# Mutating a nanobody against a Cas6 domain protein

The target is a CRISPR-associated protein from Eubacteriales that contains a Cas6 C-terminal domain. Its modelled binding site consisted mainly of strands, bordered by loops and helical residues.

Target sequence: MAQHFKKYLCDEKTEYLKSLTIEEKTLPKKHIEKIYSITPCVIKTAMGYWKGNLSLDDYENRIKSNLIKKYNQFLQTEIDENFPIYNFIAFDNKKPVSTVVKDVELLGDKVTLVISDDEESQKLAYLALGTGIGESNSRGCGFVNFRYL

Starting nanobody: QVQLVESGGGLVQAGGSLRLSCAASERIDDTYIMGWFRQAPGKEREFVAAISWSNGRTDYADSVKGRFTISRDNNKNTISLQMNSLKPEDTAVYYCAAFDILAGGRFSDWFTHWGQGTQVTVSS

Co-folded model of the target and the binder:
Amino acid sequence: MAQHFKKYLCDEKTEYLKSLTIEEKTLPKKHIEKIYSITPCVIKTAMGYWKGNLSLDDYENRIKSNLIKKYNQFLQTEIDENFPIYNFIAFDNKKPVSTVVKDVELLGDKVTLVISDDEESQKLAYLALGTGIGESNSRGCGFVNFRYL
Amino acid sequence: QVQLVESGGGLVQAGGSLRLSCAASERIDDTYIMGWFRQAPGKEREFVAAISWSNGRTDYADSVKGRFTISRDNNKNTISLQMNSLKPEDTAVYYCAAFDILAGGRFSDWFTHWGQGTQVTVSS
Repeated sequence: MAQHFKKYLCDEKTEYLKSLTIEEKTLPKKHIEKIYSITPCVIKTAMGYWKGNLSLDDYENRIKSNLIKKYNQFLQTEIDENFPIYNFIAFDNKKPVSTVVKDVELLGDKVTLVISDDEESQKLAYLALGTGIGESNSRGCGFVNFRYL
Repeated sequence: QVQLVESGGGLVQAGGSLRLSCAASERIDDTYIMGWFRQAPGKEREFVAAISWSNGRTDYADSVKGRFTISRDNNKNTISLQMNSLKPEDTAVYYCAAFDILAGGRFSDWFTHWGQGTQVTVSS
């Protein structure tokens, strides 16, 4: 899994994302249909795993807010948050998925996001290919693969 | 378990309109997404439109954007597809489908509940 993720990220989408983070000049014309977790997407709560502690609406808001913050920090912007980013979320896991980094277990989910086709949502989807979704990306959580339309 | 029944198909001239309906046999949980797919003779089944049961967010195939509108009625356990400006290329069997976003599984197999379909024929 991590080996496949790193190889895929080093191919075409990773080079595109690096270009985007420095200058917003070369967005691919191809629209992303979906992004889906390769490593668990983690949203931390004071009580641990989100299910039973956050509503689905709160969980989705955390996913969206987190990605918008990454976008704004990376590109030094303050984008309008009045766009959907994705239209649908689905959970590919039936039970929490653990990942262990330096003896710390983090519980997350394997999610798929069906990306909206408006330009701002597409920019955030492309950013997510490099940054991941959710929290603890520096510990390997929340990295995603994708599918074009 | 959940049964889906389509209605409203028929024959219509190009440029015309048609409204499909799909009824579910049981109350649909807020975690469901429902939608429409279609299959023309000799072609693979393709996505048309979908709507989230909880919040009404929608998505459409490029080929139908601006012409088709999906809607839901949570009280009646139904979705509808309003099809305007119909073209001969829209001729197909239209299937209602549904899945639970929390059921798990591979994203390629998301839609696990299917209706039997209703024929739409658009004459030129």

All structures and outcomes here were predicted computationally, and none was tested experimentally. Numbering runs sequentially along each chain, not by an antibody scheme, and residues belong to the nanobody unless marked as the target's.

At the start, I33 in CDR1 and A50, S52 and D59 in CDR2 gathered around target F88. CDR3 formed backbone hydrogen bonds with target F91 and D92, while framework K65 made a salt bridge with target D117. Each design was built from, and compared with, the best one so far, called the parent sequence.

## F99S

F99 in CDR3 rested against target A90. With serine there, computed binding fell sharply. The model could no longer place the nanobody reliably, suggesting that the ring supported either the interface or the shape of CDR3.

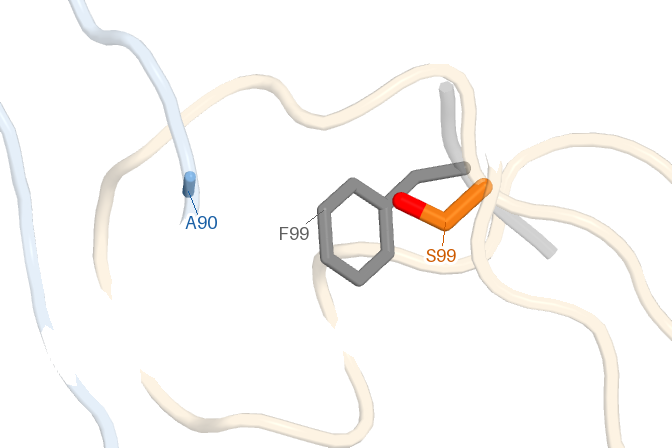
F99S beside target A90, with the old side chain in gray, the new one in orange and the target in blue. Each close-up shows one of several predicted models, with close polar atoms joined by dashes; the text goes by what most predictions agree on, which may be fewer bonds.

## S52L

S52, one of the residues around target F88, became leucine. This design scored far below the parent sequence and had no dependable binding pose. Leucine usually suits an aromatic neighbor, but its branched shape may have fitted poorly here.

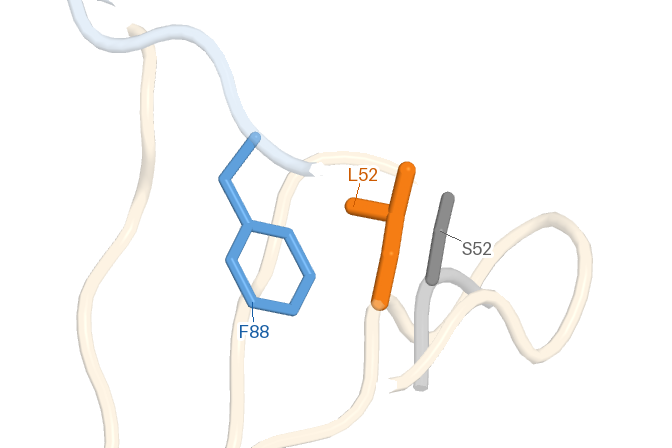
S52L beside target F88.

## L102F

L102 in CDR3 lay against target F91. Phenylalanine in its place came out ahead in the prediction. The ring kept that contact and reached target W50 and K51, while I101 gained packing against target F91. A broad, flat side chain probably covered this partly aromatic patch better. This design became the parent sequence.

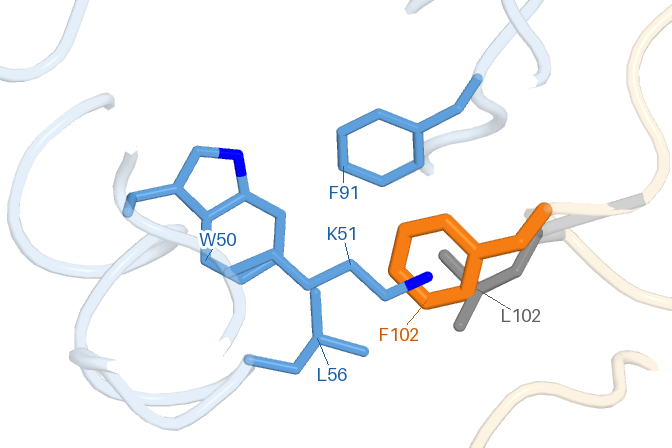
L102F with target W50, K51, L56 and F91.

## D59T and F102Y

D59, which touched target N87 and F88, became threonine, and F102, against target W50, K51 and F91, became tyrosine. The pair was much less likely to bind, by the model.

T59 hydrogen-bonded to target N87 and still met target F88, but Y102 lost target W50 and I101 lost target A90. The added hydroxyl may have displaced CDR3, although the effects of the two mutations could not be separated.

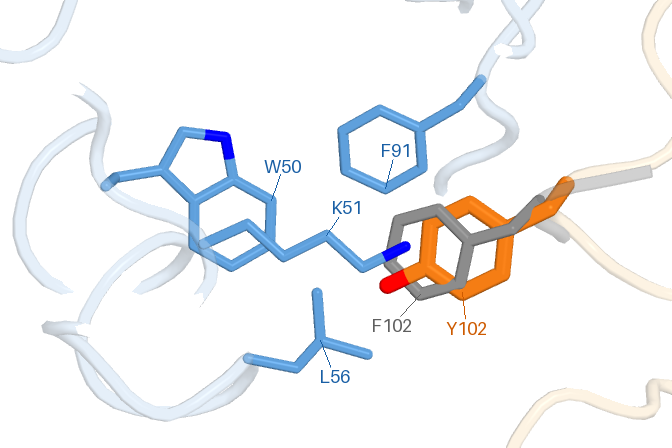
F102Y with target W50, K51, L56 and F91.

## N55G and F102R

Glycine replaced CDR2's N55, which only grazed target E60, and arginine replaced F102 on the aromatic patch. Computed binding dropped steeply, and no clear pose emerged. Losing the ring was a plausible cause, but glycine could also have loosened CDR2.

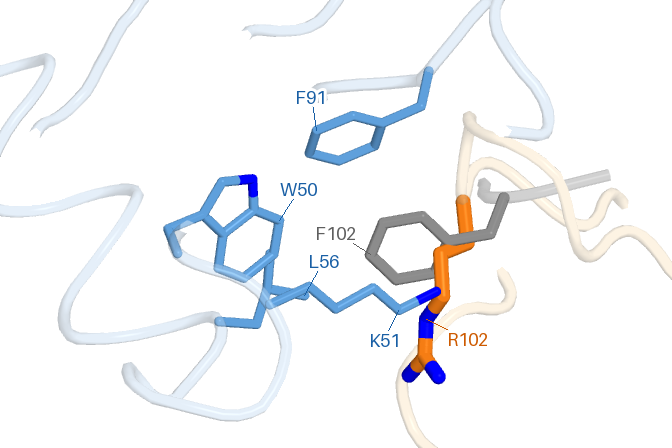
F102R laid onto the parent sequence's pose, with target W50, K51, L56 and F91.

## I101T

I101 in CDR3 nestled against target L56, I89, A90 and F91, and shared a backbone hydrogen bond with the last. The threonine design scored below the parent sequence. That bond survived, but the packing disappeared, as did the backbone bond from G105 to target D92. Threonine was probably too small and polar for this hydrophobic surface.

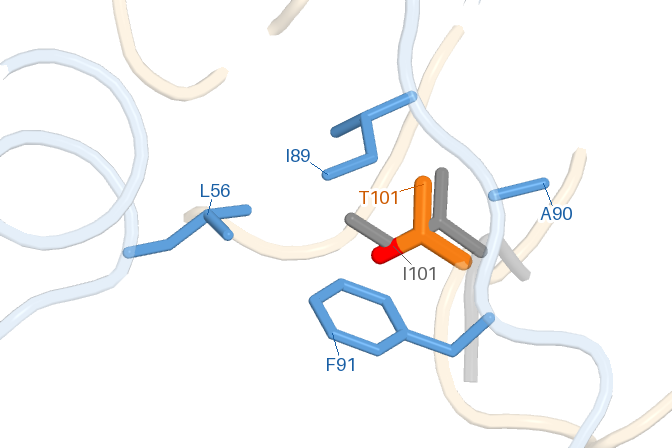
I101T with target L56, I89, A90 and F91.

## T58R and G105R

Arginine replaced both T58 in CDR2, which brushed target N87 and F88, and G105 in CDR3, whose backbone bonded to target D92. Computed binding went up, and both mutations were carried forward.

Neither arginine made more than glancing contact, and position 105 lost its hydrogen bond. However, R57 no longer sat near the similarly charged target K64. Reduced repulsion may have helped, but neither mutation could be credited alone.

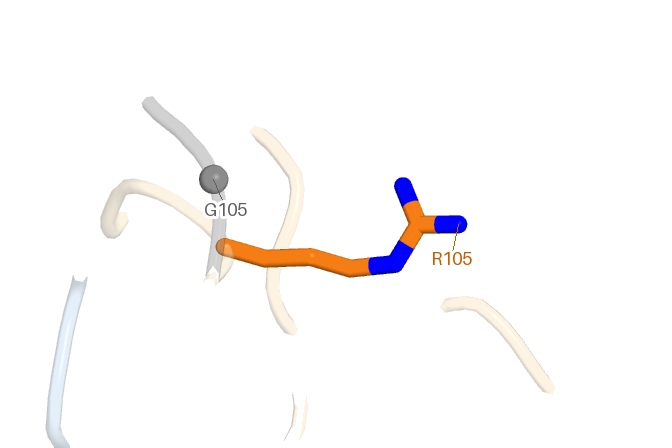
G105R, with the earlier nanobody laid onto the new pose.

## F107Y

F107 in CDR3 leaned on target K34 and T112. Tyrosine left the prediction essentially level, so the parent sequence stayed. Y107 kept target K34 and hydrogen-bonded to target E33, but lost target T112. The polar gain may have offset the lost packing.

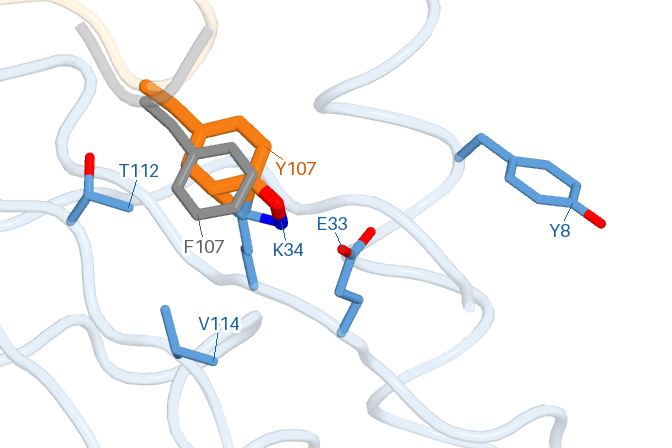
F107Y with target Y8, E33, K34, T112 and V114.

## S54F

S54 in CDR2, in faint contact with target L56 and E60, became phenylalanine. The design came out far behind in the prediction, without a trustworthy pose. A large hydrophobic ring may have crowded this partly acidic edge of the site.

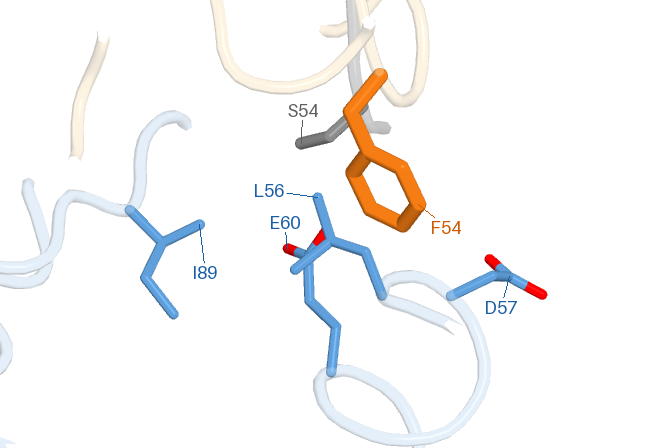
S54F laid onto the parent sequence's pose, with target L56, D57, E60 and I89.

## F111Y

F111 in CDR3 had no consistent contact with the target. Changing it to tyrosine made the nanobody much more likely to bind, by the model, and this became the parent sequence.

Y111 made no steady contact either. Elsewhere, the R58 backbone gained a hydrogen bond to target N87 and F107 reached target R147, while I101 lost packing against target L56 and F91, and R57 again approached target K64. These mixed changes did not clearly explain the gain; the hydroxyl may have altered how CDR3 sat.

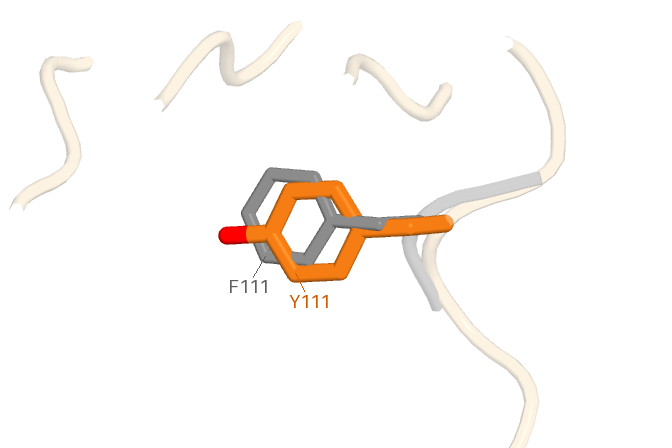
F111Y, with no target residue near enough to draw.

## I33G and R58S

I33, which lay against target F88, became glycine, while R58, bonded through its backbone to target N87, became serine. Computed binding went far down, and the nanobody's placement became uncertain. Glycine probably left a gap beside target F88, though R58S may also have contributed.

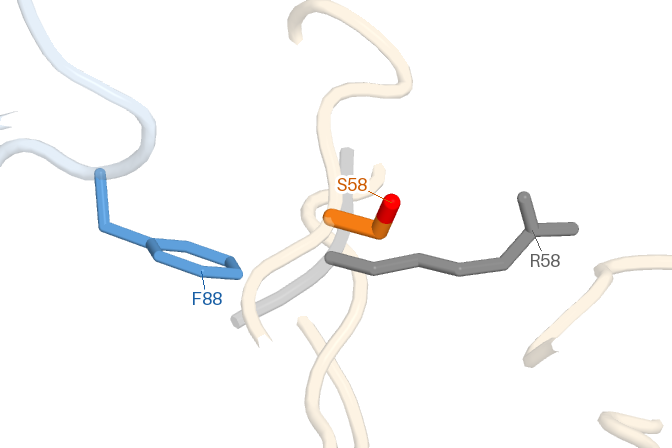
R58S near target F88.

## F102W

By now, F102 touched target W50, K51, L56 and F91. Tryptophan there came out behind in the prediction. It met the same residues, while R57 lost its packing against target P84. The larger ring may have shifted the nanobody without reaching anything new.

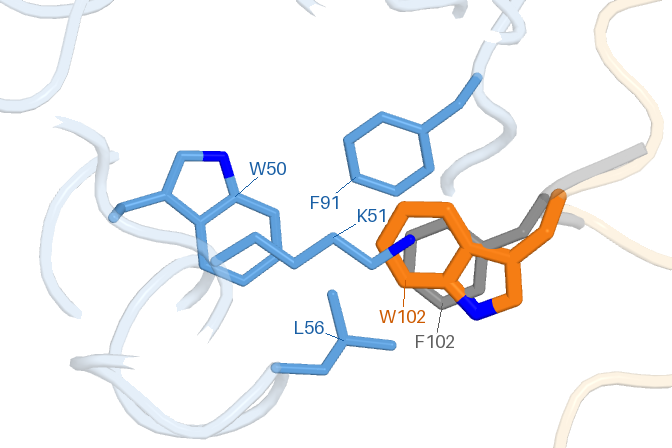
F102W with target W50, K51, L56 and F91.

## R105K

R105, which only skimmed target F91 and D92, became lysine. The design scored about even with the parent sequence and was not kept. Lysine made equally faint contact, and F107 lost target T112. Either long, positive side chain seemed acceptable at this peripheral position.

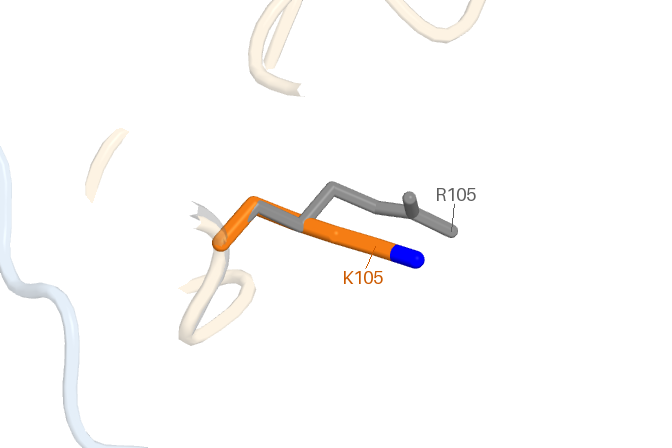
R105K, with no target residue near enough to draw.

## S52R and I101L

Arginine replaced S52 beside target F88, and leucine replaced I101, then packed against target I89 and A90. Together they scored far below the parent sequence.

R52 touched target L56 and F88 and formed a salt bridge with target E60. L101 kept its backbone bond but moved its packing to target L56 and F91. Meanwhile, R57 lost packing against target P84, and F107 traded target Y36 and R147 for target V114. Either mutation may have disturbed the wider fit by more than a salt bridge could repay.

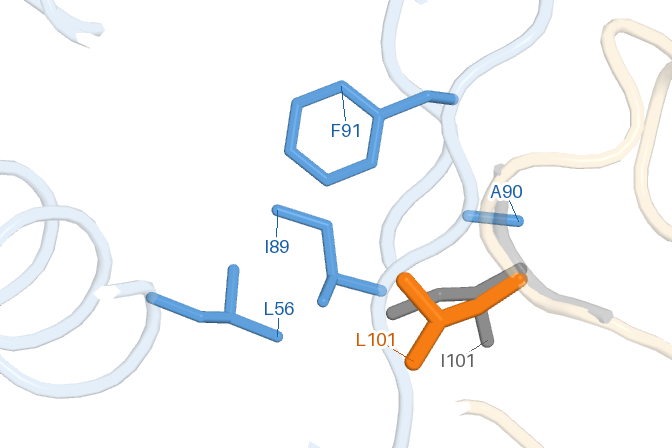
I101L with target L56, I89, A90 and F91.

## R57L

R57 in CDR2 sat near the positive target K64, hydrogen-bonded to the backbone of target P84 and Y86, and lay against target P84 and N87. Leucine sent computed binding sharply down. Only the contact with target N87 remained. Leucine's side chain cannot donate hydrogen bonds, and these apparently mattered more than relief from charge repulsion.

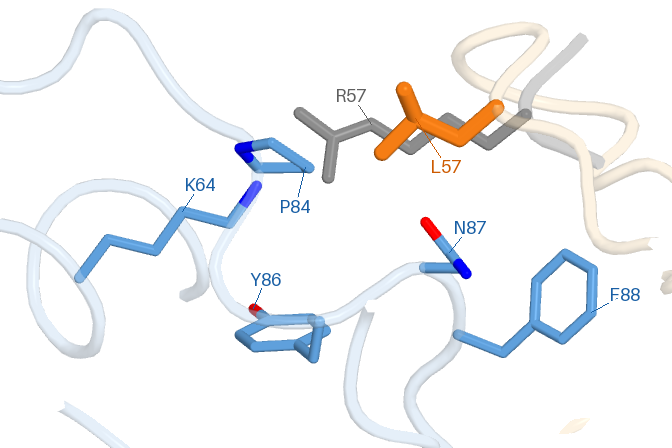
R57L with target K64, P84, Y86, N87 and F88.

## I101L and F102R

I101, against target I89 and A90, became leucine, and F102, on the patch around target W50 and F91, became arginine. By the model, this design was far less likely to bind, and it found no settled pose. Both designs containing F102R behaved this way, consistent with a need for hydrophobic packing there, but neither tested it alone.

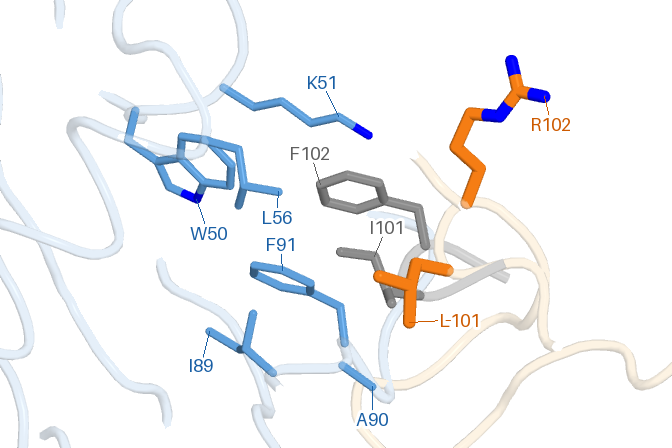
I101L and F102R laid onto the parent sequence's pose, with target W50, K51, L56, I89, A90 and F91.

## The resulting nanobody

The best design carried T58R, L102F, G105R and F111Y. It scored far above the starting nanobody, and its interface was predicted with confidence.

Final sequence: QVQLVESGGGLVQAGGSLRLSCAASERIDDTYIMGWFRQAPGKEREFVAAISWSNGRRDYADSVKGRFTISRDNNKNTISLQMNSLKPEDTAVYYCAAFDIFAGRRFSDWYTHWGQGTQVTVSS

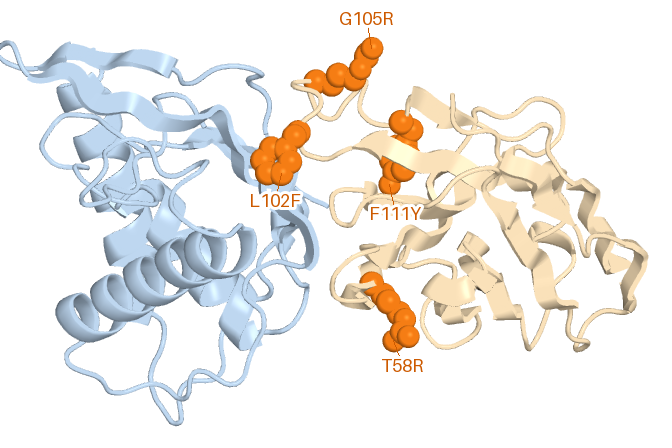
The final complex, with the target in pale blue, the nanobody in pale orange and the mutated side chains as orange spheres.

## What this target wants from a binder

The predictions favored a binder that held the target's strand around F88 to F91 with all three CDRs. I33, A50, S52 and D59 enclosed target F88, while the backbones of I101 and G104 bonded to target F91. The rings of F107 and W110 covered neighboring strands, and K65 paired with target D117.

Among the side chains tried, the model preferred isoleucine at 101 for hydrophobic packing, phenylalanine at 102 for the aromatic patch, and arginine at 57 for hydrogen bonds to the target backbone. It also favored tyrosine at 111 and phenylalanine at 99, possibly as supports for CDR3. Arginines at 58 and 105 helped as a pair, and lysine at 105 or tyrosine at 107 was tolerated.

The predictions argued against leucine at 52 or 57, phenylalanine at 54, small polar residues at 99 or 101, and tryptophan at 102. Glycine at 33, arginine at 52, leucine at 101, and tyrosine or arginine at 102 also looked unfavorable, with less certainty because each was tried only alongside another mutation.